User: A helical tyrosine of the target, a phosphoglycolate phosphatase from Pasteurellaceae, sits where a nanobody's CDR1 and CDR2 meet. Both chains are numbered sequentially.

Target: MKAIYIFDFDGTLADTLPLAFMCFRETFLKFNGELLSNLEIEQHFGGSEQAIIEKVVKGSPEQKQQAVEFFYQLYQANHSLYADCPEKIRTMLSKLKQKGKKIAVFTGKGRRSLDYSLTALGLTDYFDLTVSDDDIEHSKPAPDGLLKILDHFELTSEQAIYFGDSQADVISGQQANVETIKIEWISNPTSQVIIKE

Starting nanobody: EVQLVESGGGLVQAGGSLRLSCAASGSYSRLLAEGWYRQAPGKQRVVVASIYVNGITRYSNSVKGRFTISRDNAKNTVYLQMNSLKPEDTAVYYCWLEAGYGREYWGQGTQVTVSS

Here is the predicted structure of the unmutated complex.
Amino acid sequence: MKAIYIFDFDGTLADTLPLAFMCFRETFLKFNGELLSNLEIEQHFGGSEQAIIEKVVKGSPEQKQQAVEFFYQLYQANHSLYADCPEKIRTMLSKLKQKGKKIAVFTGKGRRSLDYSLTALGLTDYFDLTVSDDDIEHSKPAPDGLLKILDHFELTSEQAIYFGDSQADVISGQQANVETIKIEWISNPTSQVIIKE
Amino acid sequence: EVQLVESGGGLVQAGGSLRLSCAASGSYSRLLAEGWYRQAPGKQRVVVASIYVNGITRYSNSVKGRFTISRDNAKNTVYLQMNSLKPEDTAVYYCWLEAGYGREYWGQGTQVTVSS
Repeated sequence: MKAIYIFDFDGTLADTLPLAFMCFRETFLKFNGELLSNLEIEQHFGGSEQAIIEKVVKGSPEQKQQAVEFFYQLYQANHSLYADCPEKIRTMLSKLKQKGKKIAVFTGKGRRSLDYSLTALGLTDYFDLTVSDDDIEHSKPAPDGLLKILDHFELTSEQAIYFGDSQADVISGQQANVETIKIEWISNPTSQVIIKE
Repeated sequence: EVQLVESGGGLVQAGGSLRLSCAASGSYSRLLAEGWYRQAPGKQRVVVASIYVNGITRYSNSVKGRFTISRDNAKNTVYLQMNSLKPEDTAVYYCWLEAGYGREYWGQGTQVTVSS
């Protein structure tokens, strides 16, 4: 019945949050001299990785840009050690593709980290469109990314379904009038990936 | 289930040394990092030292040069060698383990008290 299936990325399609935490920890240690916990890092979340680094890293614009570059180089270099896409997710994406469904990503990640992850995990060819935080004006929980996806495919909100693991995803879906399901596919390894239709 | 058991805490005079141990048992997914946190009275729990799965070690500025984190893979145990101890190091020290799929595990804590 749905024509398009839209997914968050971190914590929804892939176990990539530990990689992001490690990269932020190393970046803030190198540029601010502070070794932060995951909880302390998470309190800064909101917007893309670049936006977070520019807000948190002390110093000149040049030092902030160096920190952004350091983050993304580290992200790419350590992807295989820290990140994973479970087989149940790959199976679900393959099944949707075989049924001729449109598949899209709406993520809070920046474009660089999203593209690095898609490449490293071999996921690039599943998606008909990917929308990063760098591609929109207003970050989650604003609906901008969902509205951009609907506009791109010339679809109505009733033809779409959105899957995410956070409250920001639920709010974004509500504001776009898109049916939204909060999932725990990554956070609960025993959870089943069940998509009707 | 995963259990982390700390040992080696105690009372020591300023300038002294202690070695904390944390033995991990149970089943968890990919090991990503291990470390030590501490919580002083009335303060937040903060990171002291980390050791990543690739062997790289990191330290907070307050302990850098004085503390050393290391790991014994055969014993599934992480250590914190604490030298040149200061009264400011007085805290409950917690062992921490990060695994894939958003899993974090914590020990019960061991008290370190540094007297002047």

How should I read the effects of edits?

Expert: All structures and interface outcomes here are computed, not measured. Each design is compared with the reference, the best so far.

User: Binder R30 salt-bridges target D15 and D84 and hydrogen-bonds to Y82's backbone; binder E104 hydrogen-bonds to target N38. Is R30T with E104I neutral for binding?

Expert: No, it's predicted to be highly detrimental, with no reliable pose. Lost polar bonds may explain it, though neither edit is isolated.

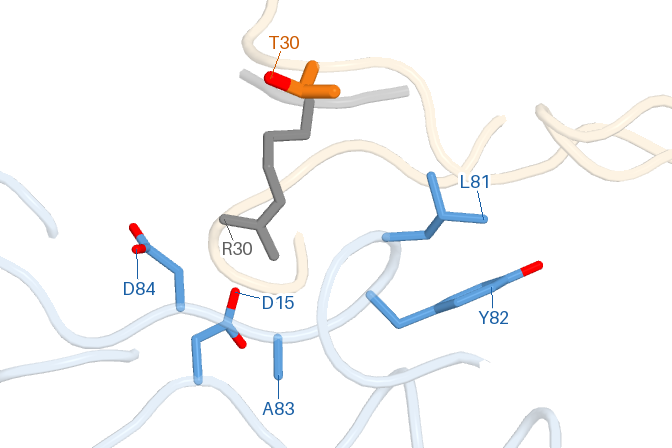
R30T overlaid on the reference pose near target D15, Y82 and D84, with old side chain gray, new orange and target blue. These views use one predicted model apiece and draw its polar contacts as dashes; the text follows the consensus of the predictions, so the two can differ.

User: Binder Y52 rests against target M22 and E26, hydrogen-bonding to E26; binder E98 hydrogen-bonds to target N38. Does Y52F with E98Y help or hurt?

Expert: It hurts badly in the prediction, leaving the pose uncertain. Either the missing hydroxyl or the replaced carboxylate could matter.

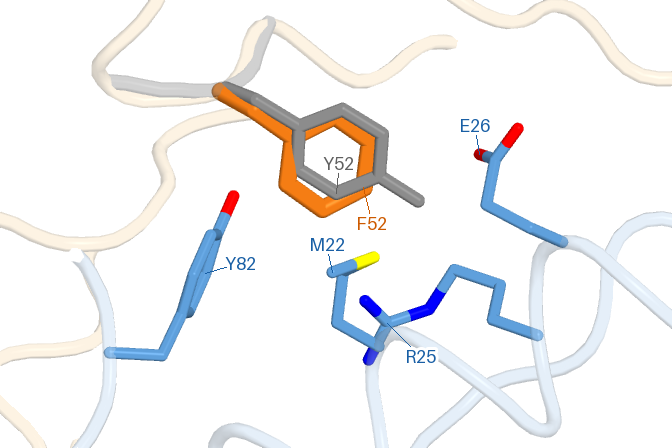
Y52F overlaid on the reference pose near target M22, R25 and E26.

User: Binder R58 salt-bridges target E26 and touches L29. Binder Y101 contacts target P86, I186 and P189, hydrogen-bonding to D84 and, through its backbone, D15. Should R58M with Y101T be considered a gain-of-binding design?

Expert: No, it's expected to lose much binding, and no dependable pose emerges. A charge and a ring disappear together, so their effects are inseparable.

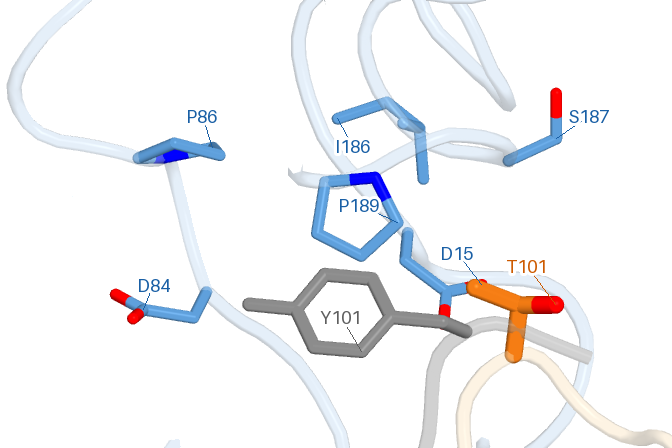
Y101T near target D15, D84, I186 and P189.

User: Binder N54, in CDR2, only grazes target N78 and L81. Does N54G weaken binding?

Expert: Yes, the predicted binding falls. Glycine makes no lasting contact. Such light contacts explain little; the loop may become too flexible.

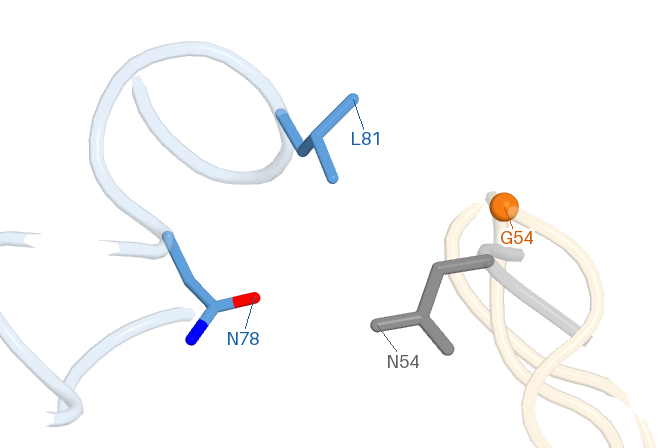
N54G near target N78 and L81.

User: Is E98T alone, at the binder's hydrogen bond to target N38, neutral?

Expert: No, it's computed to be severely detrimental, without a trustworthy pose. Threonine is probably too short to replace glutamate's bond.

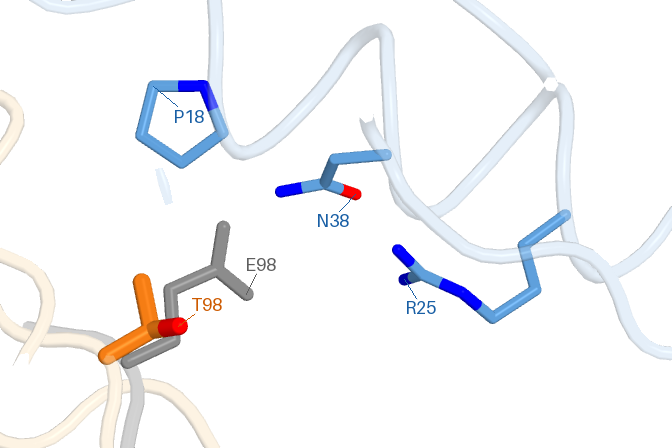
E98T near target P18, R25 and N38.

User: Does Y101D, replacing the CDR3 ring beside target D15, D84 and P189, help or hurt?

Expert: It's predicted to hurt greatly, and the placement becomes unreliable. Aspartate likely sacrifices ring packing while bringing negative charge toward the target's acids.

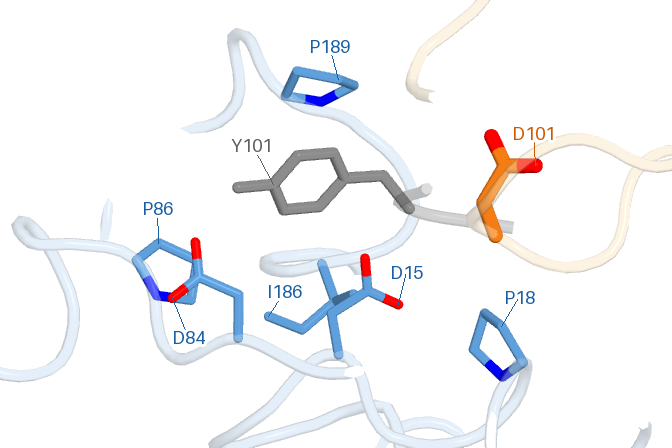
Y101D near target D15, D84 and P189.

User: Does R30G, at the CDR1 salt bridges to target D15 and D84, gain binding?

Expert: No, the modelled loss is large, with no convincing pose. This edit stands alone, suggesting that arginine anchors the binder on that acidic patch.

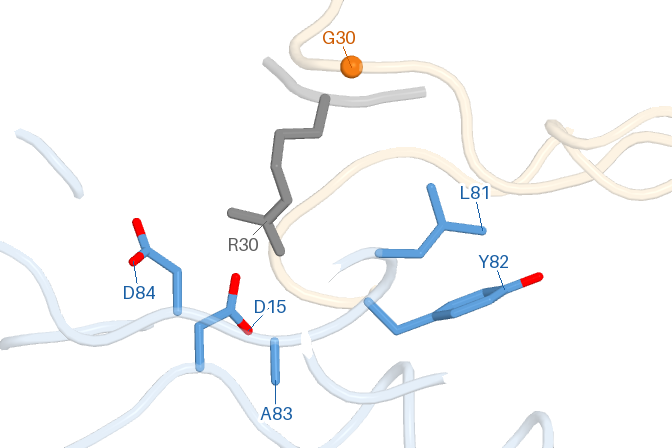
R30G near target D15, Y82 and D84.

User: Does Y52E, replacing the binder ring against target M22 and E26, weaken binding?

Expert: No, it's predicted to strengthen it, and this becomes the reference. Binder E52 salt-bridges target R25 and hydrogen-bonds to Y82, while binder N54 engages target N78 and Y82. These gains apparently outweigh losing some framework packing and binder E104's bond to target N38.

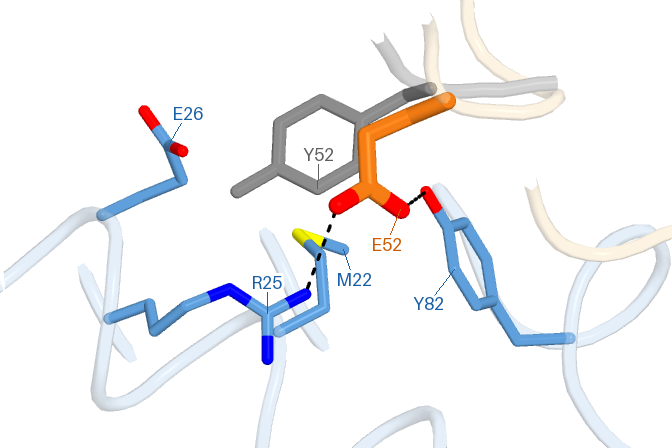
Y52E near target M22, R25, E26 and Y82.

User: Binder A33, in CDR1, has no consistent contact, while Y101 lies among target D15, D84, I186 and P189. Is A33D with Y101H neutral?

Expert: No, it's computed to be beneficial, and both edits carry forward. Binder D33 takes over E52's bonds to target R25 and Y82, and packs against Y82. Binder H101 keeps the backbone bond to target D15, touches P189 and hydrogen-bonds to I186's backbone. Histidine retains a ring, unlike threonine or aspartate, but neither edit can take sole credit.

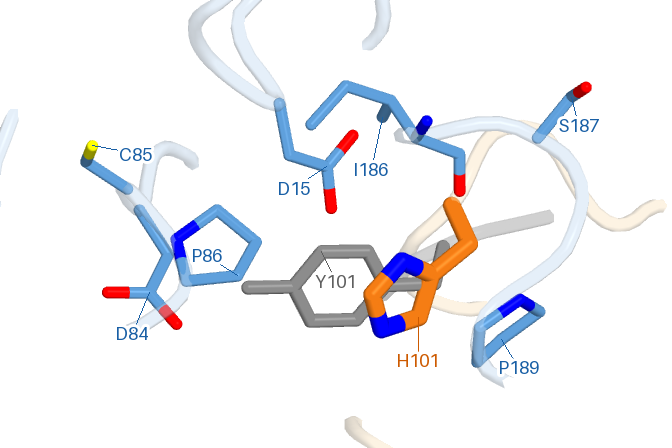
Y101H near target D15, I186 and P189.

User: Binder G102, in CDR3, just brushes target D15 and P18. Does G102I help or hurt?

Expert: It hurts heavily in the model, which finds no secure pose. A side chain branching so near the backbone may crowd the loop.

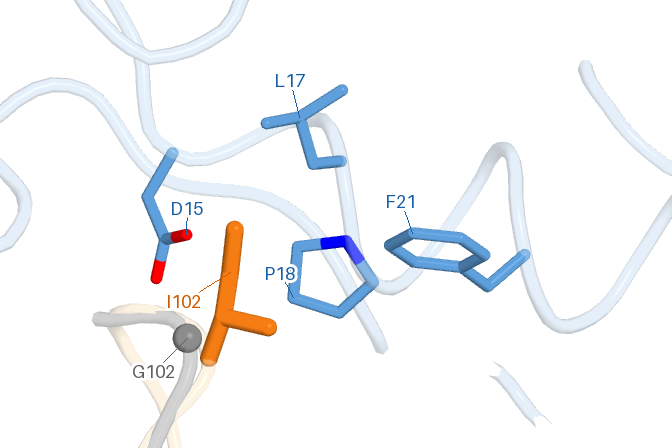
G102I near target D15, L17, P18 and F21.

User: Binder Y59 lightly touches target L29 and L35. Does Y59D with G102N, at that glycine beside target D15 and P18, gain binding?

Expert: No, predicted binding drops sharply. Binder D59 keeps the same faint contacts, and N102 only skims target D15, L17, P18 and F21. The contacts don't explain the drop or identify the edit responsible.

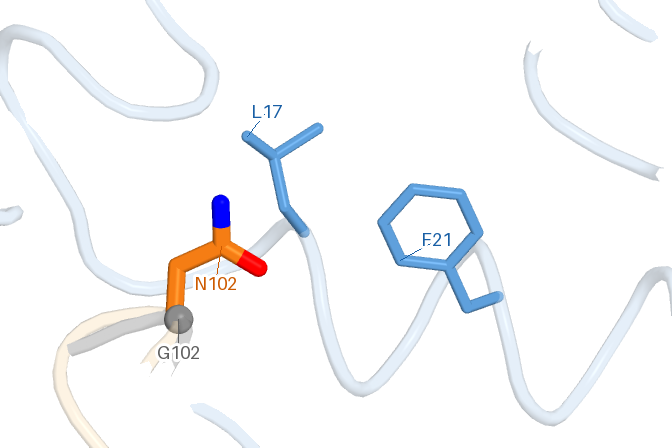
G102N near target L17 and F21.

User: Binder E52 now touches target M22 and sits near E26's like charge. Does the reversion E52Y weaken binding?

Expert: No, it's expected to strengthen it, giving a new reference. Binder Y52 covers target M22, R25 and E26 and hydrogen-bonds to E26, although binder D33 loses its bridge to R25. Glutamate probably paid off while it paired with R25; without that partner, tyrosine offers more packing and less repulsion.

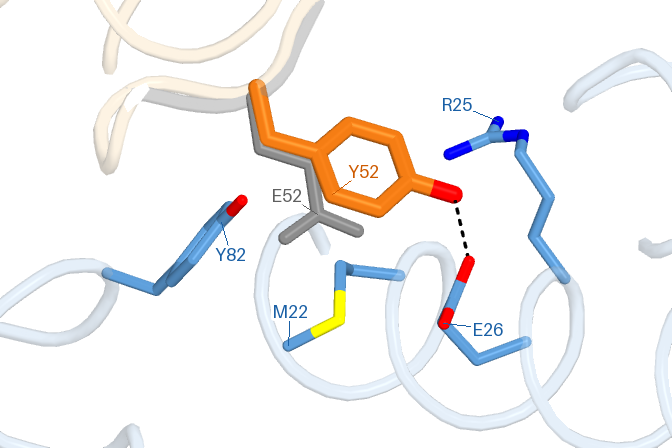
E52Y near target M22, R25 and E26.

User: Binder L32 nestles against target P18 and Y82; binder R58 salt-bridges target E26 and touches L29 and L35. Is L32Q with R58K neutral?

Expert: No, it's predicted to be very detrimental. Binder Q32 keeps the same neighbours but is more polar. Binder K58 retains the bridge yet loses both leucines. Poorer hydrophobic packing at either position could be responsible.

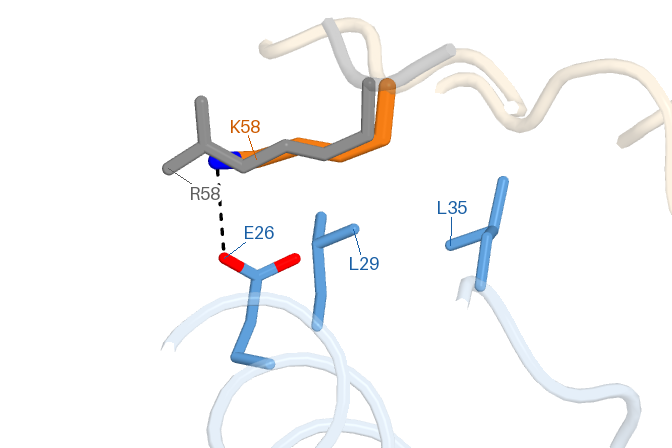
R58K near target E26, L29 and L35.

User: Does G102R, at the binder glycine grazing target D15 and P18, help or hurt?

Expert: It's predicted to help, and becomes the reference. Binder R102 lies against target L17 and salt-bridges E42. Binder H101 trades target P189 for G11, L17 and a hydrogen bond to D165. Arginine's long, flexible chain plausibly reaches a charged partner that isoleucine and asparagine cannot.

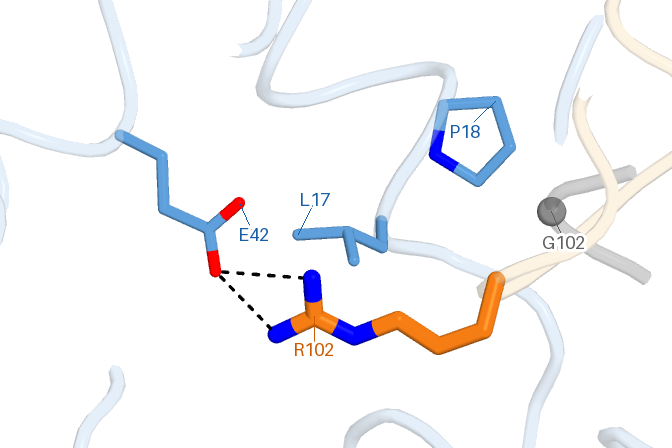
G102R near target L17, P18 and E42.

User: Does R58T, at the binder arginine spanning target E26, L29 and L35, gain binding?

Expert: No, it loses binding in the prediction. Binder T58 hydrogen-bonds to target E26 but gives up the salt bridge and leucine packing. Arginine seems to supply both charge and reach.

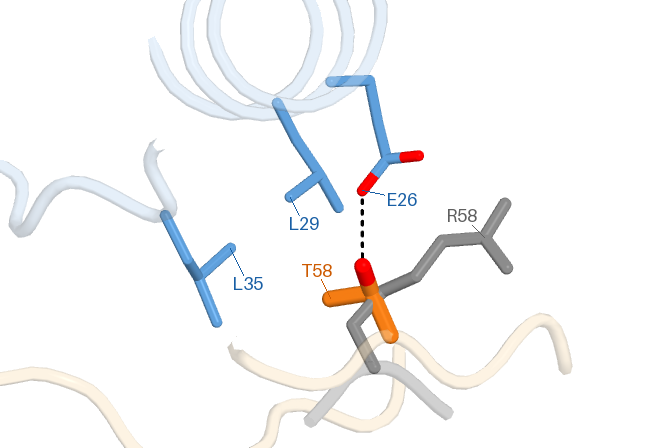
R58T near target E26, L29 and L35.

User: Binder G100, in CDR3, makes only glancing contact with target D15 and P18. Does G100K weaken binding?

Expert: Yes, the computed loss is large. Binder K100 salt-bridges target D84, and binder D33 regains its bridge to R25, but binder R30 loses its bonds to target D15 and Y82's backbone. Lysine probably displaces that anchor.

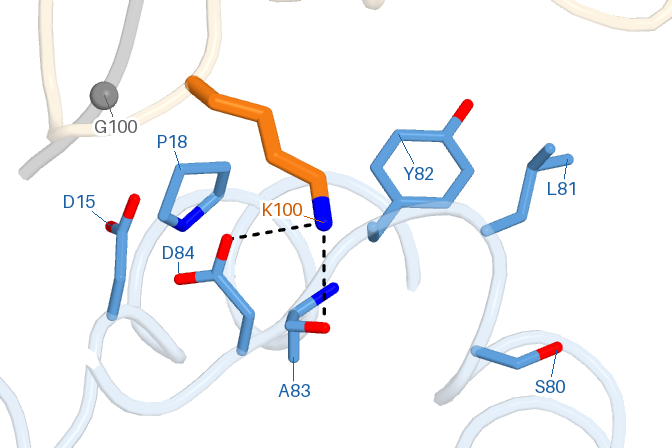
G100K near target D15, Y82 and D84.

User: Which design is best overall?

Expert: The one carrying A33D, Y101H and G102R, with Y52 restored. Its predicted binding is far better than the start's, with a confidently modelled interface.

Final nanobody: EVQLVESGGGLVQAGGSLRLSCAASGSYSRLLDEGWYRQAPGKQRVVVASIYVNGITRYSNSVKGRFTISRDNAKNTVYLQMNSLKPEDTAVYYCWLEAGHRREYWGQGTQVTVSS

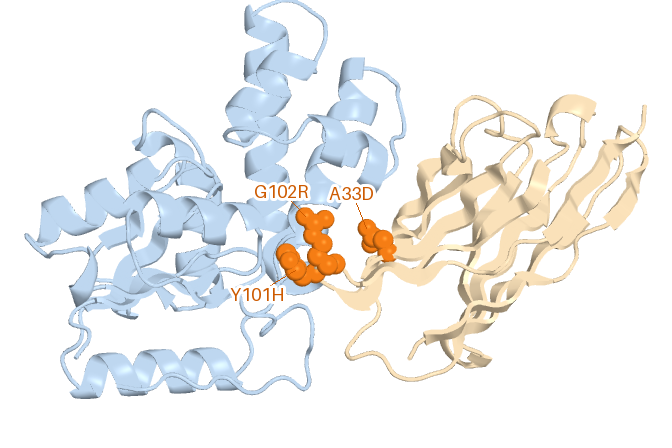
The final complex, target pale blue and binder pale orange, with side chains that differ from the start as orange spheres.

User: What does this target want from a binder?

Expert: The predictions favor long, positive side chains facing its acids: binder R30 at target D15, R58 at E26 and R102 at E42, the last two also packing against leucines. They favor keeping binder E98 for target N38, and a ring at binder 101, finally histidine near target I186 and D165.

Target Y82 is met by binder L32, D33 and V53, while framework Y37 and V47 cover the target's L35–S37 loop. At binder 52, the preference depends on context: glutamate when it pairs with target R25, tyrosine once D33 and H101 are present.

The predictions disfavor shortening binder R30, R58 or E98, and placing glycine at 54, aspartate at 101, isoleucine at 102 or lysine at 100. A new salt bridge appears to be a poor trade when it dislodges an existing anchor.